Changing a minibinder against a heavy metal-responsive regulator

The starting design was a helical minibinder of 71 residues, modeled with its first helix lying across the target and its third helix lending support. The target was a heavy metal-responsive transcriptional regulator from the Terrabacteria group, or possibly one domain of it.

Target sequence: MRIGELARRTDLAPSAVRYYEQLGLLPPPGRTASGYRSYADDTVDRLTFIRSAQAVGLTLAEVGQVLGVRDAGEAPCRVVTELIDRRHAEVRARIAELQALERELAQLQKRAARLQARDCDPSGICHVIPKLAHVPSAPSAR

Starting binder sequence: SRREELADELDKLLDRFQRQVRAAGSRREKLRVLRRYARALRRAKRKFPGAEKARAIREVYEEGKAFVRRN

Predicted complex (target, then binder):
Amino acid sequence: MRIGELARRTDLAPSAVRYYEQLGLLPPPGRTASGYRSYADDTVDRLTFIRSAQAVGLTLAEVGQVLGVRDAGEAPCRVVTELIDRRHAEVRARIAELQALERELAQLQKRAARLQARDCDPSGICHVIPKLAHVPSAPSAR
Amino acid sequence: SRREELADELDKLLDRFQRQVRAAGSRREKLRVLRRYARALRRAKRKFPGAEKARAIREVYEEGKAFVRRN
């Protein structure tokens, strides 16, 4: 099929299909006599898999790893399970970090509620903040 | 559909453009290829009128410019 039909069937922009091809996640397409890209019908399932894997938080590099195992004729279940387990552990660790930050902010809110406006130094660091032992890392959106 | 036909035509134009950029031996030749590509996109815009199609053509043109910067 041509890129227009493939994009429609997968609910992707044609630019997204070309991007996945450029990353090596799709096999090189064939060509029609008129020079249009021609994709195999199983490319729909391959793109659907790529989108589903990204939706559960796999990176494109990790998706490439899974596709590489499958393309070699192996069932990718062990690799997929390992990647999902690692992602789950990473998400749990991030939740713990955010919970610690939320507790610190709740304490700062209580401290701020007790302070008068004159207790803040207008030229420098607010006295509400001086008790932090370290600044937590910024959240990563993955 | 007309939308699918436009997508096929724009992809063919982009693919031809990218091959010509890779084959170009100088920045001057790459810019000549880009100007030719812009003309081809304007012809496609006249062939496929509509606001939705204008956005699709703009996106493919921007993708082509990004390709020249990388190559």

The binder faced a surface rich in arginines and met them with acidic side chains. Its Glu4 formed a salt bridge with target Arg8, Asp8 with target Arg2, Asp11 with target Arg18 and Arg37, and Asp15 with target Arg31 and Arg37. From the third helix, Glu63 also reached target Arg18.

Each step made one or more changes to the baseline, the best design up to that point. All structures and effects on binding were computed, and none was tested in an experiment.

Step 1 combined Glu4→Asp, Asp8→Leu, Lys12→Glu and Gln18→Asp in the binder's first helix, and was predicted to bind far worse than the baseline. The variant had no reliable placement on the target. Shortening Glu4 and removing the charge of Asp8 may have cost their salt bridges, while Lys12 had held target Ser34 and Tyr36 and Gln18 had no regular partner. No single change could be blamed, and all were dropped.

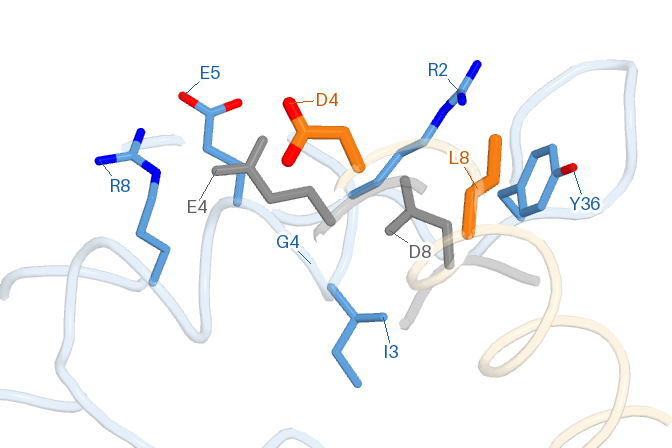
Asp8→Leu and Glu4→Asp are overlaid on the earlier pose near target Arg2, Gly4, Arg8 and Tyr36, with old side chains gray, new ones orange and target residues blue. Here and below, any dashes link polar atoms that lie close in one sampled model; the text goes by what most predictions agree on, which may be fewer bonds.

In step 2, as a result of Asp11→Trp, predicted affinity fell sharply. The aspartate had rested against target Ile3 while bridging Arg18 and Arg37, and with tryptophan no convincing complex emerged. A bulky neutral ring probably could not replace a small acid between two positive charges. Asp11 stayed.

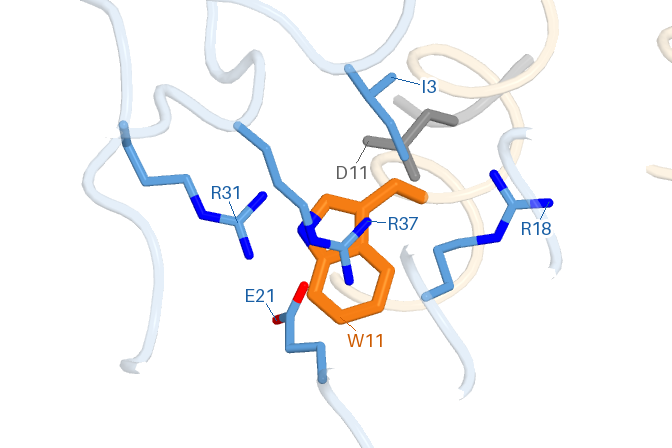
Asp11→Trp is overlaid on the earlier pose near target Ile3, Arg18 and Arg37.

Step 3, Ala7→Phe, yielded a binder expected to grip less firmly than the baseline. This first-helix alanine had only grazed target Ile3, Gly4 and Pro14. Phenylalanine left the placement uncertain, suggesting too little room for a ring, and it was not kept.

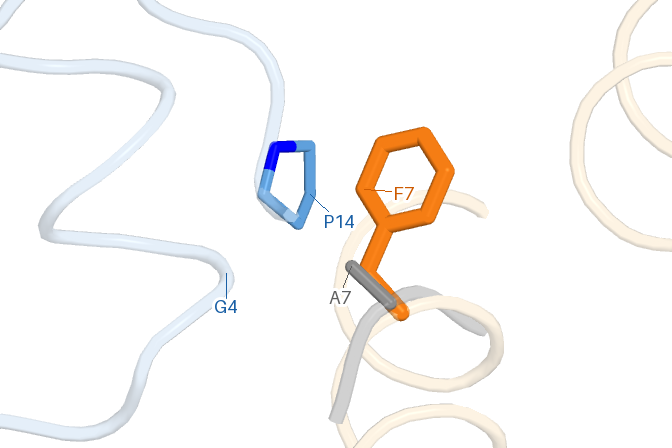
Ala7→Phe is overlaid on the earlier pose beside target Gly4 and Pro14.

Introduced in step 4, Arg19→Lys loosened predicted binding. Binder Arg19, further along the first helix, had sat near the like charge of target Arg31. Lysine kept that positive charge, and the variant could not be placed with confidence. The contacts did not explain why arginine did better, but it stayed.

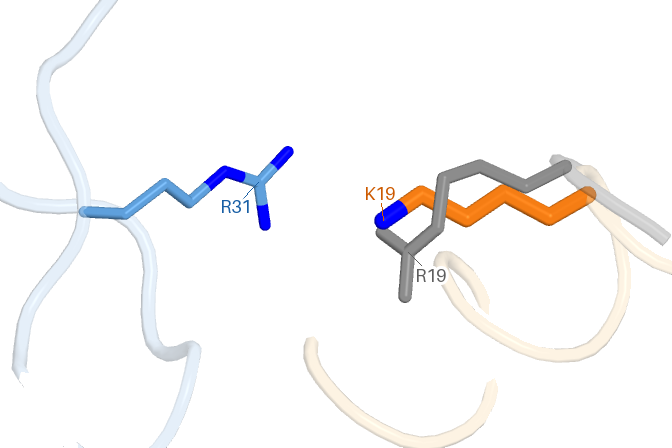
Arg19→Lys is shown with target Arg31.

In step 5, Ala7→Ile, Asp11→Glu, Lys12→Gln and Arg70→Thr were together predicted to leave binding about the same. The binder sat differently, however. Ile7 lay against target Gly35 and Tyr36, and Glu11 met Tyr36 in place of the arginines held by Asp11. Gln12 lost the lysine's contacts, and Thr70 in the third helix lost a faint touch on target Gln22. The new arrangement offered no clear gain, so the starting design remained the baseline.

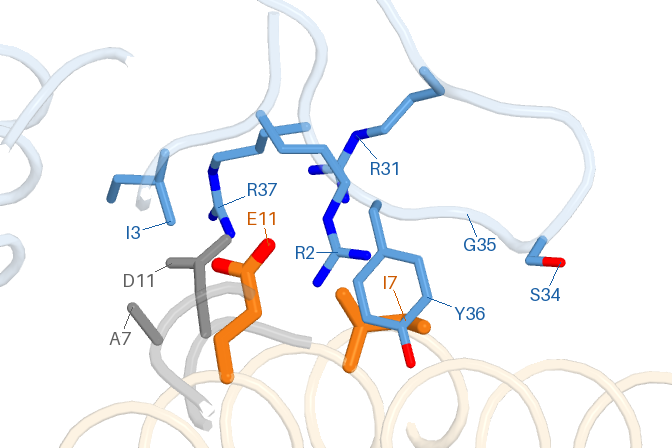
Asp11→Glu and Ala7→Ile are shown with target Ile3, Gly35, Tyr36 and Arg37.

The binder carrying Lys12→Tyr, in step 6, outperformed the baseline in predicted binding. Lysine had hydrogen-bonded to the backbone of target Ser34 and leaned on Tyr36. Tyrosine gave up that bond and settled against both Gly35 and Tyr36. Glycine leaves its backbone exposed, and a flat ring plausibly covered that patch better than a flexible chain. Tyr12 was carried forward.

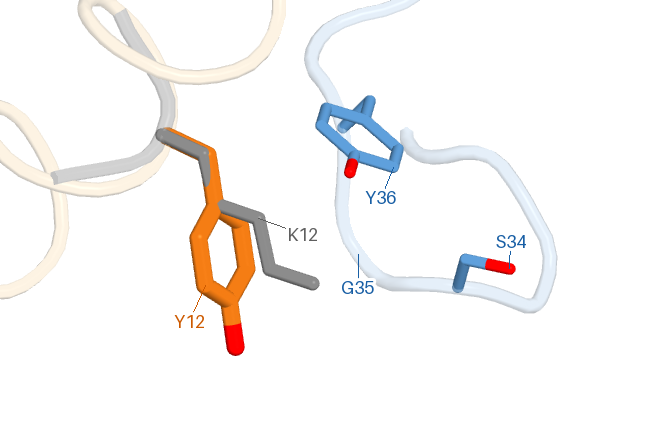
Lys12→Tyr is shown with target Ser34, Gly35 and Tyr36.

With Tyr37→Leu in step 7, predicted affinity rose. Neither residue at this position in the binder's second helix made lasting contact with the target. Elsewhere, binder Glu9 lost its hydrogen bond to target Tyr36, and Asp15 its salt bridge to target Arg37. The contacts therefore did not explain the gain, though the binder's own helices may have fitted together better. Leu37 joined the baseline.

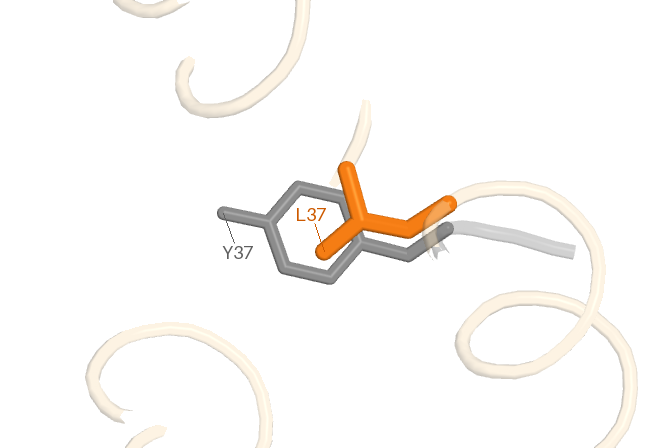
Tyr37→Leu is shown with no target residue close enough to draw.

Step 8, Leu14→Phe, gave a binder expected to hold the target far less firmly. Leucine, in the first helix, had nestled against target Arg18, whereas phenylalanine hardly met it. The larger, stiffer ring apparently fitted poorly beside an arginine that also served binder Asp11 and Glu63. Leu14 was retained.

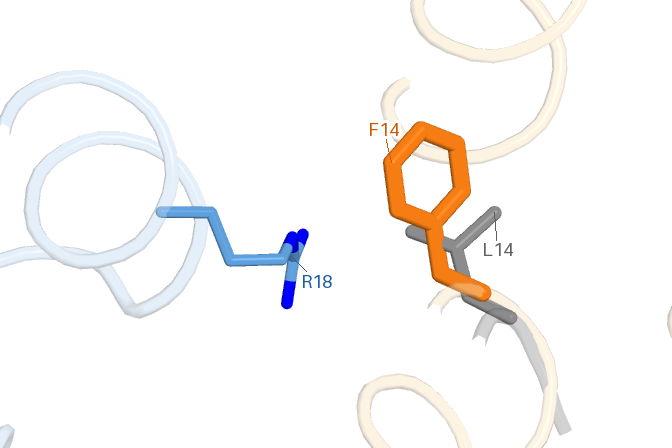
Leu14→Phe is shown beside target Arg18.

Built into the baseline in step 9, Glu63→Arg greatly weakened modeled binding. The glutamate had tied the third helix to target Arg18 through a salt bridge, and the variant found no dependable position. Turning attraction into repulsion was the likely cause, and the change was discarded.

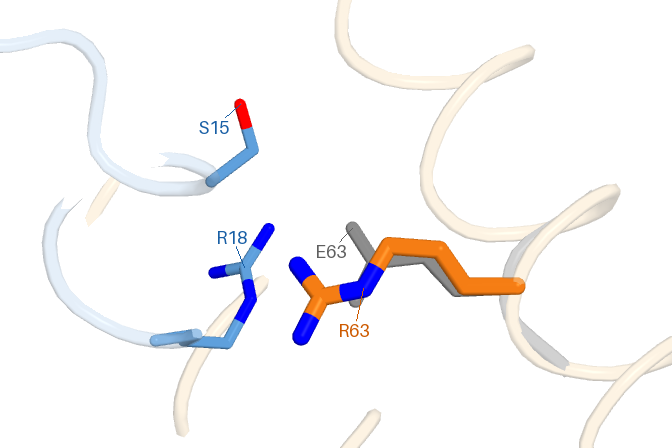
Glu63→Arg is overlaid on the earlier pose near target Ser15 and Arg18.

In step 10, Tyr12→His was predicted to make a poorer binder. Histidine still lay against target Gly35 and Tyr36, and the two polar contacts lost in step 7 returned. Its smaller, more polar ring may have covered the patch less well, and the extra bonds evidently did not compensate. Tyr12 stayed.

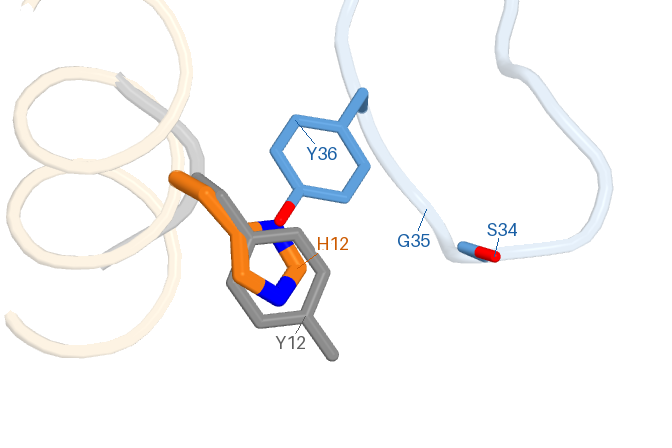
Tyr12→His is shown with target Ser34, Gly35 and Tyr36.

Step 11 produced a binder carrying Asp11→Lys, which fell far short of the baseline in computed binding. A positive side chain replaced the acid that had paired with target Arg18 and Arg37, and no trustworthy complex resulted. Together with the tryptophan result, this pointed to a need for negative charge here. Asp11 was kept.

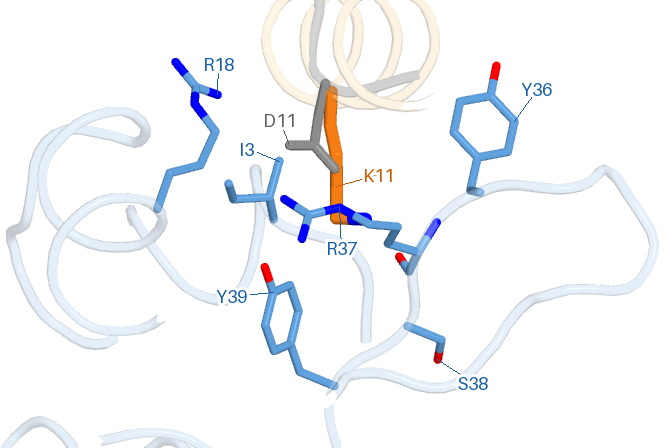
Asp11→Lys is overlaid on the earlier pose near target Ile3, Arg18 and Arg37.

After Asp8→Phe, Glu9→Leu, Tyr12→Trp and Leu14→Ala in step 12, predicted affinity dropped steeply. The binder's position became uncertain. Phenylalanine could supply neither Asp8's salt bridge to target Arg2 nor its hydrogen bond to the backbone of target Gly4, and alanine offered target Arg18 less surface than leucine had. Glu9 had only brushed target Tyr36, while Tyr12 had lain against it. The effects could not be separated, and the set was dropped.

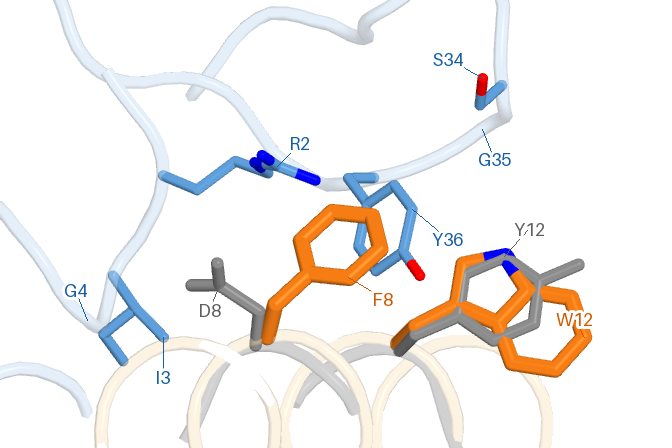
Asp8→Phe and Tyr12→Trp are overlaid on the earlier pose near target Arg2, Gly4, Gly35 and Tyr36.

Step 13 brought together Glu4→Ala, Asp8→Ala, Tyr12→Ser and Asp15→Val, yielding a much weaker predicted grip. These changes removed the acids facing target Arg8, Arg2 and Arg31, along with the ring over Gly35 and Tyr36. No clear binding arrangement remained, perhaps because several anchors went at once. The baseline stood.

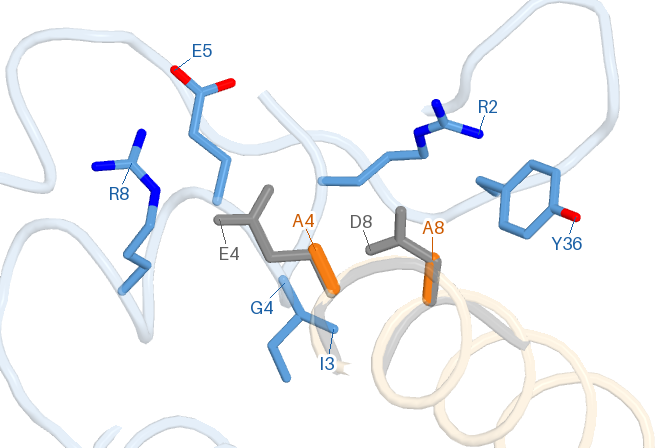
Asp8→Ala and Glu4→Ala are overlaid on the earlier pose near target Arg2, Gly4, Arg8 and Tyr36.

Introduced in step 14, Ala56→Glu tightened predicted binding. The alanine, in the binder's third helix, had no consistent contact with the target, and glutamate just reached target Pro14. So light a touch explained little, although added negative charge may have suited the arginine-rich surface. Glu56 was carried forward.

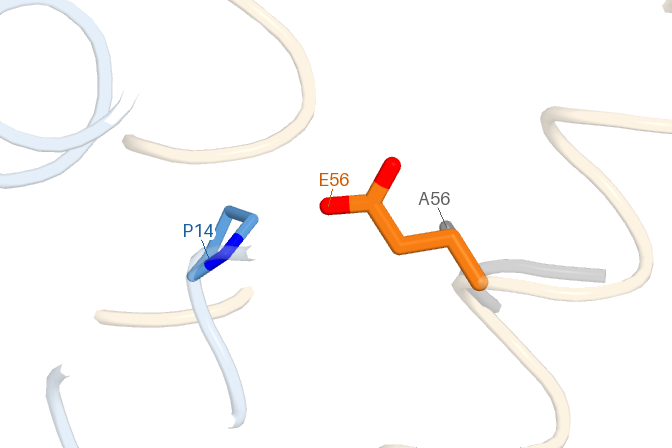
Ala56→Glu is shown with target Pro14.

In step 15, Tyr12→Thr was predicted to leave a far poorer binder. Tyrosine had covered target Gly35 and Tyr36, and with threonine the binder could not be reliably placed. A short, branched side chain probably could not span that patch, which fitted the milder loss seen with histidine's ring. Tyr12 remained.

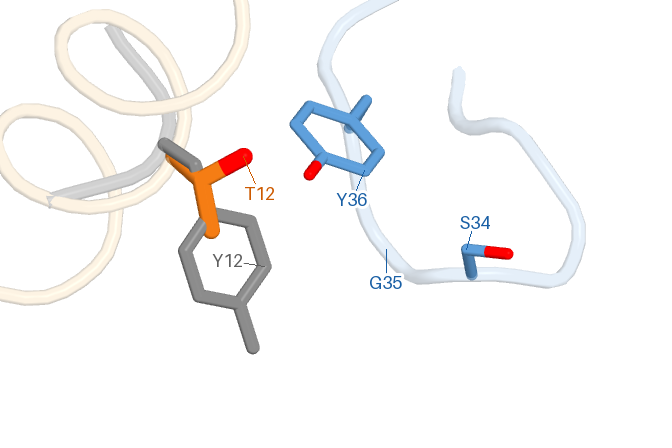
Tyr12→Thr is overlaid on the earlier pose near target Ser34, Gly35 and Tyr36.

The binder in step 16 carried Gln20→Arg, Ala40→Gly, Glu62→Arg and Val68→Leu, and it surpassed the baseline in modeled binding. These positions were spread over all three helices, and none engaged the target steadily before or after. The contacts offered no explanation, and no one change could be credited. All four entered the baseline.

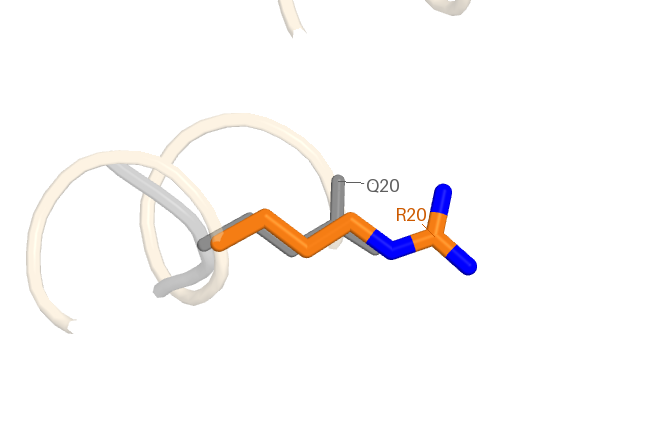
Gln20→Arg is shown with no target residue near enough to draw.

As a result of Ala7→Thr in step 17, predicted affinity decreased. Alanine by then rested on target Pro14. Threonine pressed on Ile3 and Gly4 as well, but binder Glu4 lost its close packing with target Arg8. The added bulk may have nudged the helix out of place, consistent with the phenylalanine result. Ala7 stayed.

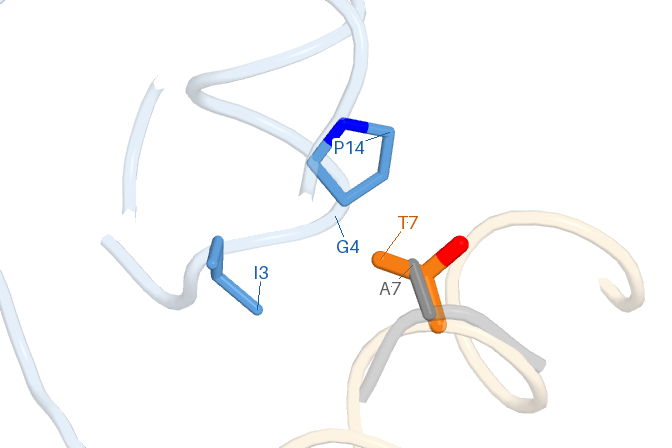
Ala7→Thr is shown with target Ile3, Gly4 and Pro14.

Step 18, Glu4→Lys, yielded a binder expected to grip far less firmly. Glutamate had lain against target Gly4 and formed a salt bridge with Arg8. Lysine still touched Gly4 and also met target Glu5, but no longer engaged Arg8. The lost charge pairing probably drove the decline, and Glu4 was retained.

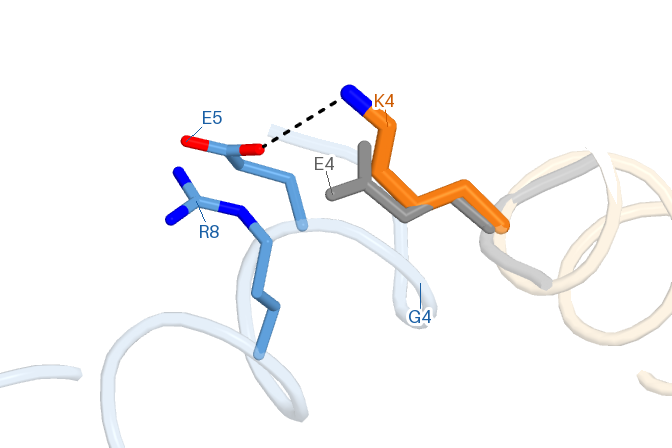
Glu4→Lys is shown with target Gly4, Glu5 and Arg8.

The best design overall came from step 16. It carried Lys12→Tyr, Gln20→Arg, Tyr37→Leu, Ala40→Gly, Ala56→Glu, Glu62→Arg and Val68→Leu. It was predicted to bind far better than the start, with a confidently modeled interface.

Final binder sequence: SRREELADELDYLLDRFQRRVRAAGSRREKLRVLRRLARGLRRAKRKFPGAEKAREIREVYREGKAFLRRN

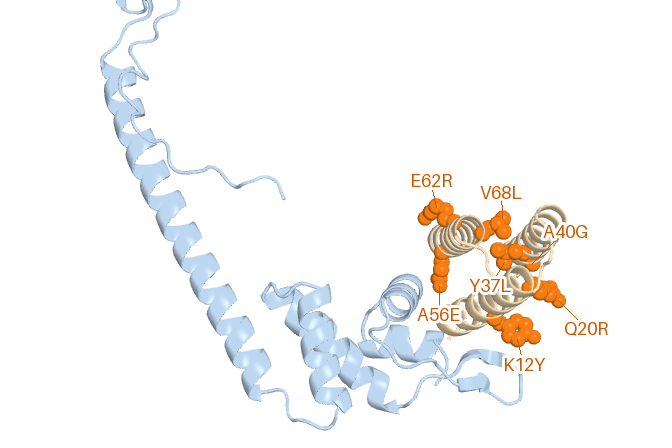
The whole final complex is shown with the target pale blue, the binder pale orange and the side chains that differ from the start as orange spheres.

Against this target, the predictions favored an acidic helix face matched to the arginines: binder Glu4 for target Arg8, Asp8 for Arg2 and the Gly4 backbone, Asp11 for Arg18 and Arg37, and Asp15 for Arg31. The third helix added Glu63 for target Arg18, with Glu59 resting on target Ser15. The case for acids was strongest at binder positions 4, 11 and 63, since 8 and 15 were changed only in groups.

Among those charges, the predictions favored a small alanine at binder position 7, a tyrosine ring at 12 over target Gly35 and Tyr36, and leucine at 14 against target Arg18. Changes with little or no target contact also improved predicted binding, for less certain reasons. The predictions argued against reversing the charge of the salt-bridging acids, adding bulk at 7 in this pose, placing large rings at 11 or 14, swapping Arg19 for lysine, and trading Tyr12 for a smaller side chain.